# Tuning a minibinder against a nucleotidyltransferase domain protein

The target is a polymerase beta nucleotidyltransferase domain-containing protein from Bacteroidota.

Target sequence: MTKNNFEKEKLIRYWIDRTIENYLRLIRKKYDGIEKAYLFGSYAKGKSNQDSDIDLALIFKDLDDLERFDIQVQLMLMAAQIDSRIEPHPISINDFNSGNPFVAEIQKTGIEIKYG

Starting binder sequence: MSSFYNYAEDKRLLRLLREVIIFSQQGEYAKAEEALEEMLRLASGGDDRESYAYRLAIRAARFLFEKR

Folding the sequences together gives this model.
Amino acid sequence: MTKNNFEKEKLIRYWIDRTIENYLRLIRKKYDGIEKAYLFGSYAKGKSNQDSDIDLALIFKDLDDLERFDIQVQLMLMAAQIDSRIEPHPISINDFNSGNPFVAEIQKTGIEIKYG
Amino acid sequence: MSSFYNYAEDKRLLRLLREVIIFSQQGEYAKAEEALEEMLRLASGGDDRESYAYRLAIRAARFLFEKR
Repeated sequence: MTKNNFEKEKLIRYWIDRTIENYLRLIRKKYDGIEKAYLFGSYAKGKSNQDSDIDLALIFKDLDDLERFDIQVQLMLMAAQIDSRIEPHPISINDFNSGNPFVAEIQKTGIEIKYG
Repeated sequence: MSSFYNYAEDKRLLRLLREVIIFSQQGEYAKAEEALEEMLRLASGGDDRESYAYRLAIRAARFLFEKR
């Protein structure tokens, strides 16, 4: 096995971390109610490839039913400006505390992103 | 919000939303429409028209229509 693959994985992770940082900085200019962010899915589990989504859970202090779908589209538009592999998942704090299976996945395998 | 949240189905829906957005921005409207039609097909397979998939598809349609 070559050390070049290990070095390549380190560079990919560096770019992913930088891309996430840039994305979160961008969306915070528009949305000041994001309490927490988690990286989850294949990148959080170390099972990603170049085609994998960068799954981000964005925990909103207040996420109204009428706003959530427009927010989803806006978050996707902003992801396209930075890195279209970014897949944002806006989640209300109430849903995050609900214990449903999706949130349980984030809590078990997600990596909290501290940015600011 | 719903107890019927399905991560795998949501992943497919969000990838289609991404396609609508990207193809619309590239002027590839036929491809964007194909992605939107698939979003609507997924929404029709759900329990009702108020489903998460249907509400998201409506917004995708609005985005495509405004870009065209």

Every structure and outcome here is a computed prediction, and none comes from a measurement.

## Design 1: F4W + Y52F + R55Q

In the starting binder, loop residue F4 has no steady partner, while Y52 and R55 in helix 3 lie against target F69.

This design scores above the start and becomes the parent sequence. F52 and Q55 both stay on target F69, W4 finds no steady partner, and binder Y7 gains contact with target H89. Less polar side chains may suit the aromatic F69, but no single replacement can take the credit.

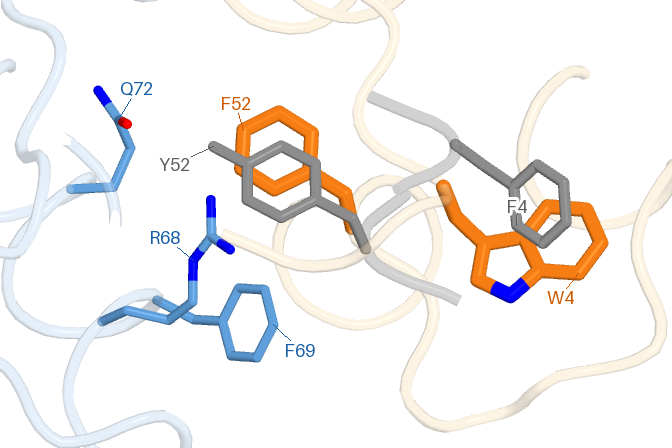
Y52F and F4W with target R68, F69 and Q72, showing old side chains in gray, new ones in orange and target residues in blue. In every panel, a dashed line is a polar contact in that particular model; the text counts only contacts that most of the models share.

## Design 2: Y5E + R15D + L17I

Loop residue Y5 rests on target F102. In helix 1, R15 forms a salt bridge with target D53, and L17 touches target V73.

The result is far inferior by the score, and the binder cannot be placed reliably. Aspartate near the acidic target D53 could be repelled, though the other replacements may contribute.

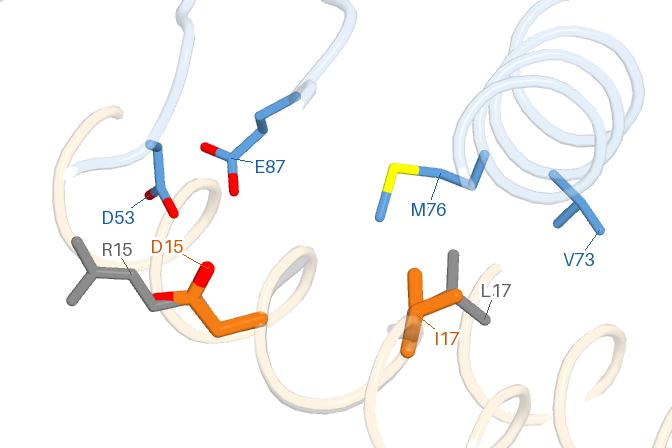
L17I and R15D overlaid on the parent's pose, with target D53, V73, M76 and E87.

## Design 3: R15P

Here R15, the partner of target D53, changes alone.

The design scores about level with the parent sequence, which is retained. P15 only grazes target E87, while binder Y5 reaches target I91 and binder D10 hydrogen-bonds to target H89. Either the salt bridge is dispensable or these contacts compensate.

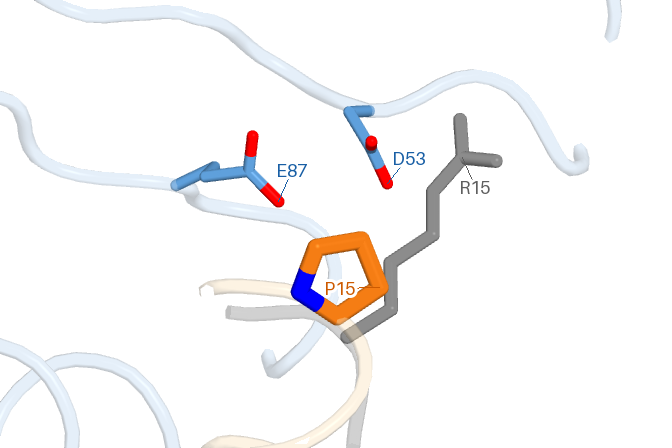
R15P with target D53 and E87.

## Design 4: R18V + I22T + L56P

In helix 1, R18 pairs with target D53 and E87 and hydrogen-bonds to the backbone of target S84, while I22 brushes target A80 and S84. L56 in helix 3 meets target Q72.

This combination falls far below the parent sequence, with no dependable binding arrangement predicted. Valine cannot reproduce arginine's polar bonds, and proline may distort helix 3; either could be responsible.

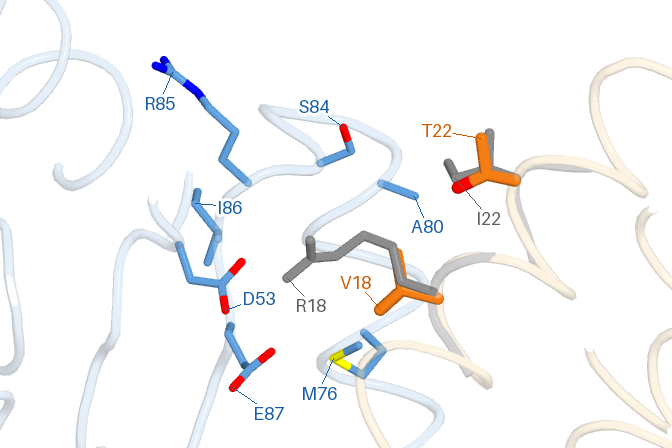
R18V and I22T overlaid on the parent's pose, with target residues including D53, A80, S84 and E87.

## Design 5: D10Y

D10 sits in helix 1 without a consistent target contact.

By the score, this design is far superior, and it becomes the parent sequence. Y10 hydrogen-bonds to target H89 and lies against both H89 and F102. Tyrosine probably fits because it offers these rings an aromatic surface and a hydroxyl group. Binder L14 also gains target M76 and binder R62 pairs with target D70, while binder Y5 and Y7 give up some packing.

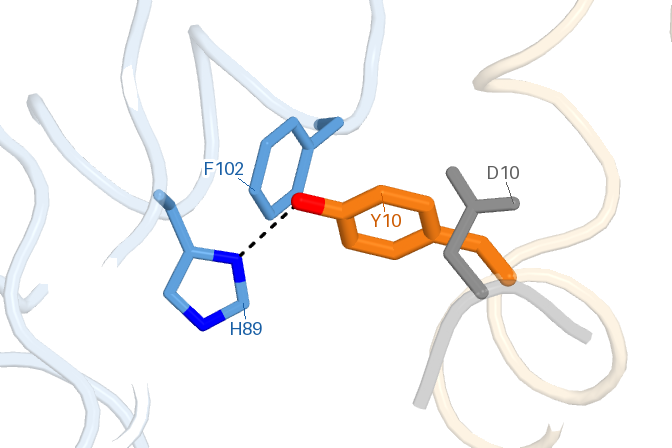
D10Y with target H89 and F102.

## Design 6: E50G

E50 in helix 3 has no regular partner on the target.

The score is essentially unchanged, and the parent sequence stays. Glycine makes no contact either, suggesting that this position matters little to the interface.

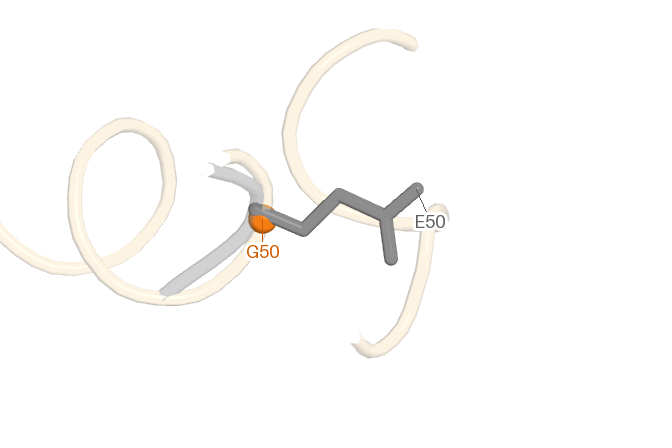
E50G, with no target residue near enough to draw.

## Design 7: Y7R + L14Y + F63H

In helix 1, Y7 touches target F102, and L14 sits among target Q72, M76 and E87. F63 in helix 3 covers target L77.

The design scores far below the parent sequence. R7 pairs with target E105, Y14 hydrogen-bonds to target Q72 and trades M76 for H89, and H63 stays on target L77. Binder Y10 loses its hydrogen bond and binder R62 its salt bridge. The new polar bonds apparently cannot repay the disruption, perhaps because Y14 crowds Y10.

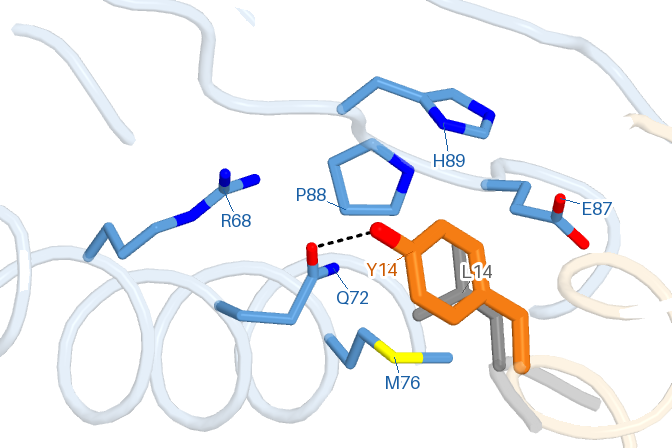
L14Y with target residues including Q72, M76, E87 and H89.

## Design 8: S2K

S2, in the binder's opening loop, holds no lasting contact.

The variant roughly ties with the parent sequence and is not kept. K2 is likewise unengaged, and a new contact between binder W4 and target P101 brings no evident benefit.

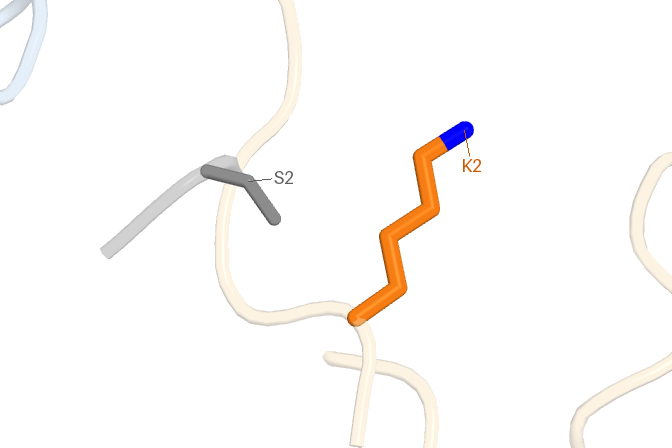
S2K, with the parent overlaid on the new pose and no target residue nearby.

## Design 9: M1S

The binder's first residue only skims target D95.

The score barely moves, so M1 stays. Serine has no steady contact, implying that the original touch is worth little.

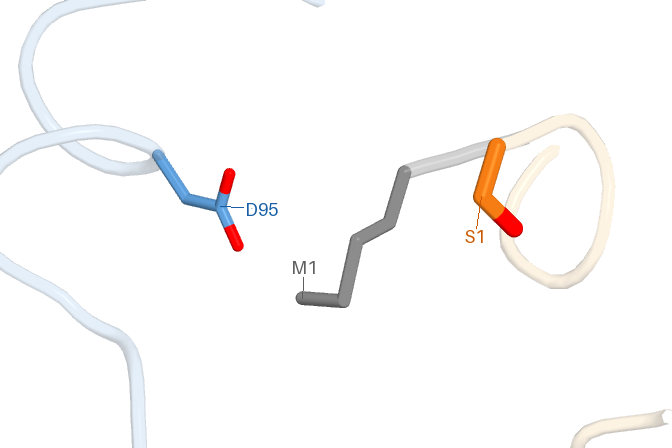
M1S with target D95.

## Design 10: K11F

K11 in helix 1 forms salt bridges with target D53, D55 and E87.

This design scores on a par with the parent sequence, which stands. F11 instead lies against target H89 and F102, while binder Y7 gains target P101 and a hydrogen bond to the backbone of target F102. Aromatic packing may offset the lost charge pairing.

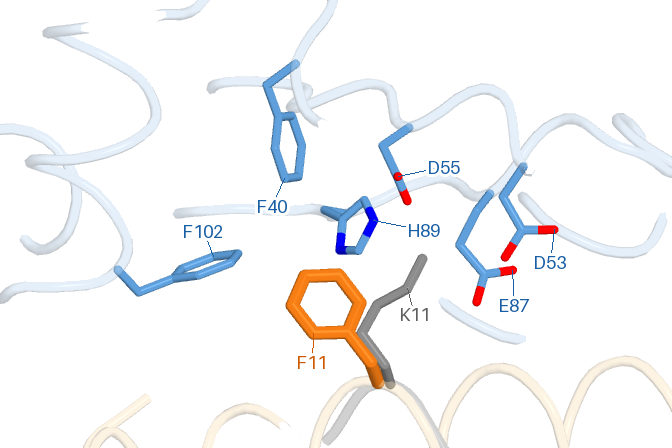
K11F with target F40, D53, D55, E87, H89 and F102.

## Design 11: I22V

I22 in helix 1 lightly touches target A80 and S84.

Neither sequence is clearly superior by the score, and I22 remains. The shorter valine loses those touches, and binder W4 leaves target F102. Position 22 appears peripheral.

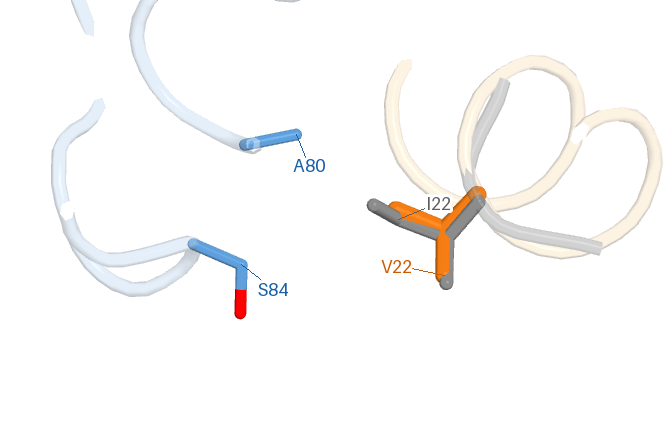
I22V with target A80 and S84.

## Design 12: K11Y + F52L + R59K

K11 pairs with target D53, D55 and E87. In helix 3, F52 rests on target R68 and F69, while R59 lies along target F69 and forms a salt bridge with target D70.

The score drops far below that of the parent sequence, and the binder's placement is uncertain. Since position 11 tolerates phenylalanine, a weakened predicted grip around target F69 is a plausible cause, though none of these replacements is tested alone.

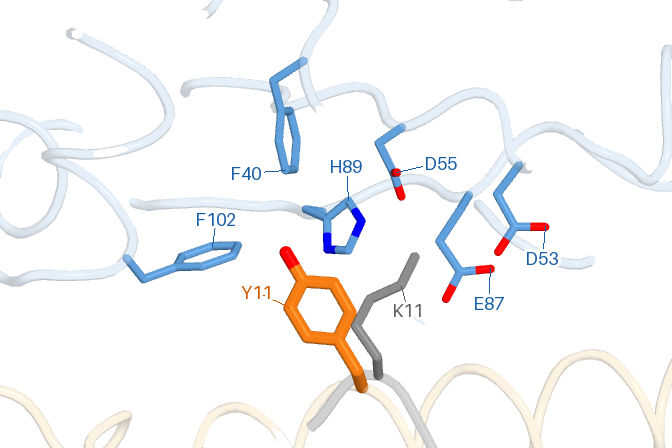
K11Y with target F40, D53, D55, E87, H89 and F102.

## Design 13: W4F

In the current parent sequence, loop residue W4 contacts target I91 and F102.

Restoring phenylalanine gives about the same score, and W4 is kept. F4 has no stable contact, so the tryptophan's packing seems to add little here.

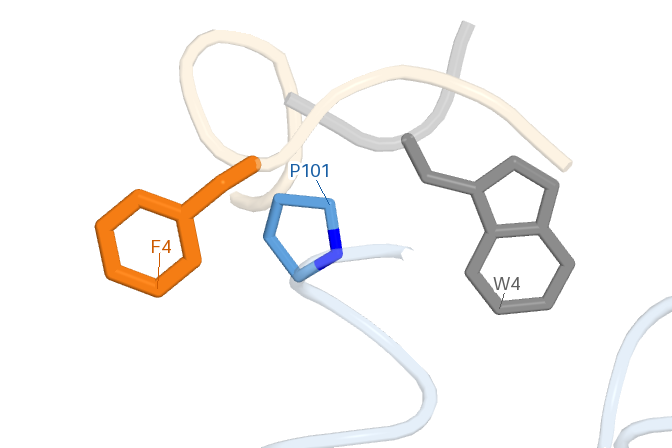
W4F with target P101, the parent overlaid on the new pose.

## Design 14: Y7E + R15Q + F63I

Y7 leans on target F102, R15 pairs with target D53, and F63 meets target L77.

This design is inferior to the parent sequence by the score. E7 lies close to the like-charged target E105, Q15 grazes target E87, and I63 grazes target V73. Binder L56 and R62 lose target F69 and D70, respectively. Repulsion at position 7 is a likely contributor, alongside reduced packing.

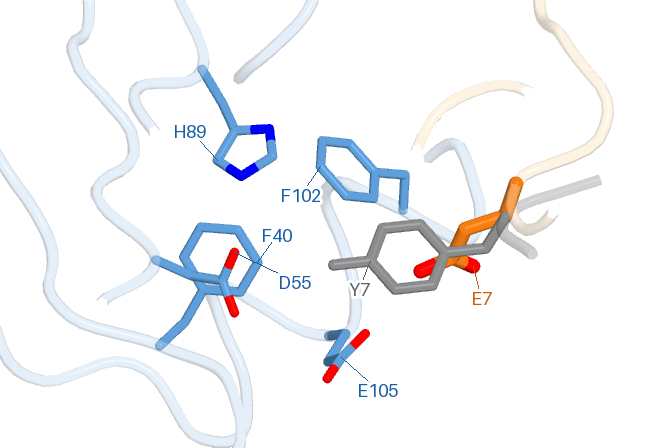
Y7E with target F40, D55, H89, F102 and E105.

## Design 15: W4F + S44E + F63V

W4 touches target I91 and F102, S44 in helix 2 has no steady partner, and F63 rests on target L77.

The design scores about even with the parent sequence and is set aside. F4 and E44 are unengaged, and V63 just reaches target V73. Binder L14 loses target M76, and binder R62 loses target D70. Those contacts, like the ring at position 63, appear dispensable in this combination.

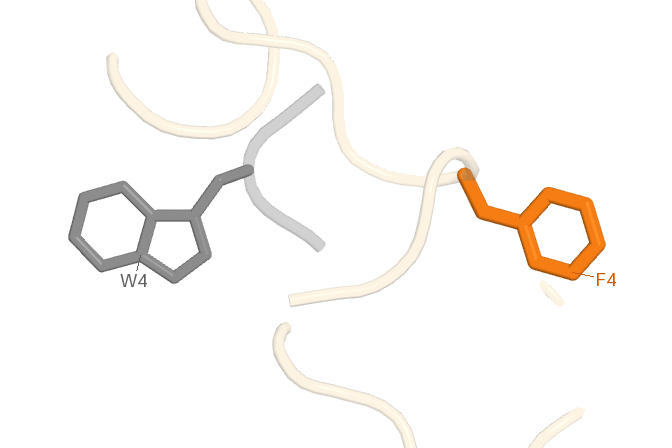
W4F, with the parent overlaid on the new pose and no target residue in range.

## Design 16: K11H

K11 is the lysine that pairs with target D53, D55 and E87.

Histidine scores much the same, leaving the parent sequence in place. H11 only brushes target E87, H89 and F102. The binder's loop rearranges, bringing W4 to target F69 and Y5 to target P90 and I91. Binder W4 and Y7 leave target F102, and binder R18 loses its backbone hydrogen bond. Again, the lysine's salt bridges seem replaceable.

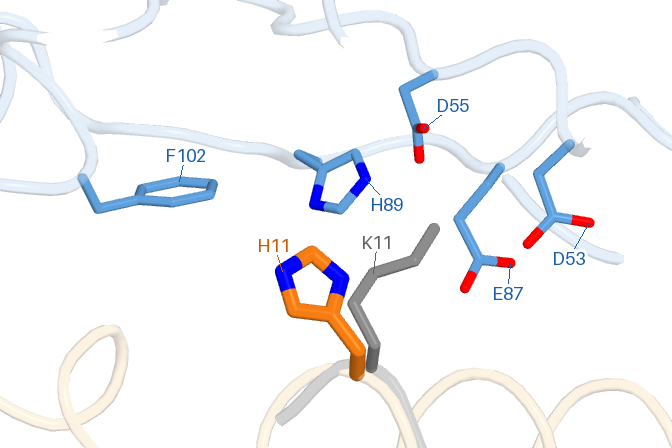
K11H with target D53, D55, E87, H89 and F102.

## Design 17: F52N

F52 in helix 3 lies across target R68 and F69.

This replacement scores below the parent sequence. N52 keeps only target F69, while binder Y10 loses target H89 and binder L14 loses target M76. A large ring here probably helps seat the whole binder in a way that a small amide cannot.

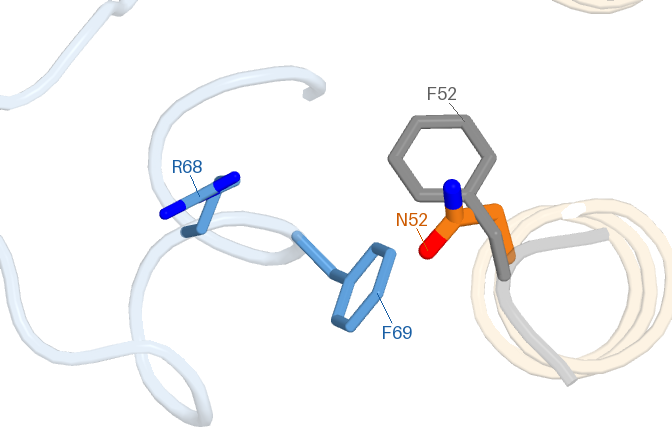
F52N with target R68 and F69.

## Design 18: W4F + Y10D + Q55F

W4 contacts target I91 and F102, Y10 engages target H89 and F102, and Q55 in helix 3 touches target F69.

By the score, the result is far inferior. F4 and D10 lack steady contacts, while F55 stays on target F69. Binder Y5 moves onto target H89 and F102, but binder L14 and R62 lose target M76 and D70. Given designs 5 and 13, losing Y10 is the likeliest cause.

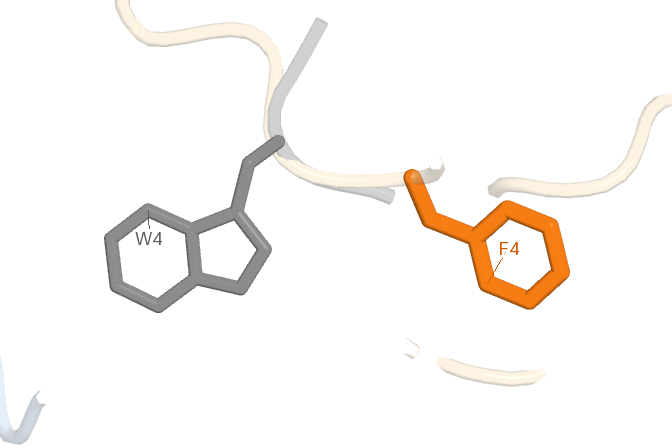
W4F, with the parent laid onto the new pose and no target residue close by.

## Design 19: M1Q + R18K + L56N

M1 skims target D95, R18 bonds with target D53, E87 and S84, and L56 sits against target F69 and Q72.

The design lands far below the parent sequence. Q1 is unengaged, and N56 scarcely reaches target F69. K18 keeps the hydrogen bond to target S84 and touches M76, but forms no salt bridges. Binder L14 and L17 lose packing, while binder Q25 and F63 gain some. Positions 18 and 56 are the likely causes, though their effects cannot be separated.

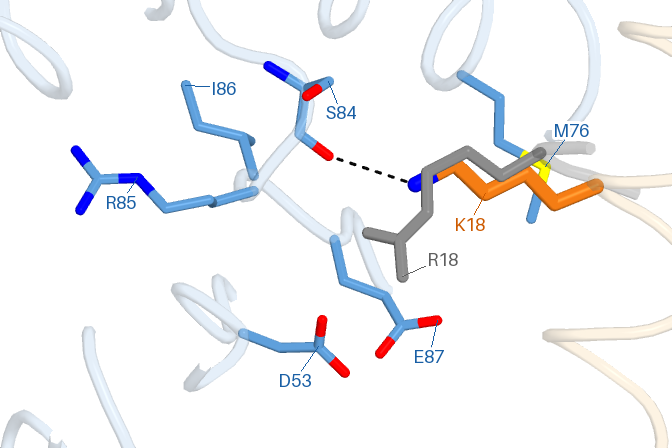
R18K with target D53, M76, S84, R85, I86 and E87.

## What this target wants from a binder

The best overall is design 5, which carries F4W + D10Y + Y52F + R55Q and scores far above the start.

Final binder sequence: MSSWYNYAEYKRLLRLLREVIIFSQQGEYAKAEEALEEMLRLASGGDDRESFAYQLAIRAARFLFEKR

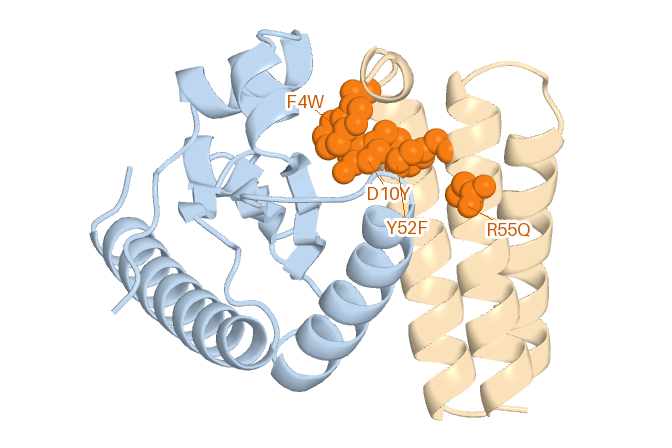
The final complex, with the target pale blue, the binder pale orange and side chains that differ from the start as orange spheres.

The predictions favor an interface carried by binder helices 1 and 3. The clearest preferences are tyrosine at position 10, against target H89 and F102, and an aromatic ring at position 52, against target R68 and F69.

Combined replacements suggest, less firmly, keeping arginine at binder position 18 for target D53 and E87, and at 59 for target D70. They also favor binder Y7 beside target F102, and leucines at 14, 17 and 56 along the target helix bearing F69, Q72, V73 and M76.

Binder positions 1, 2, 4, 11, 15, 22 and 50 tolerate the single replacements tried, so a modelled salt bridge is not necessarily an important one. The predictions argue against small polar residues at binder positions 10 and 52 and, more tentatively, against acidic residues at 7 or 15 and proline or asparagine at 56.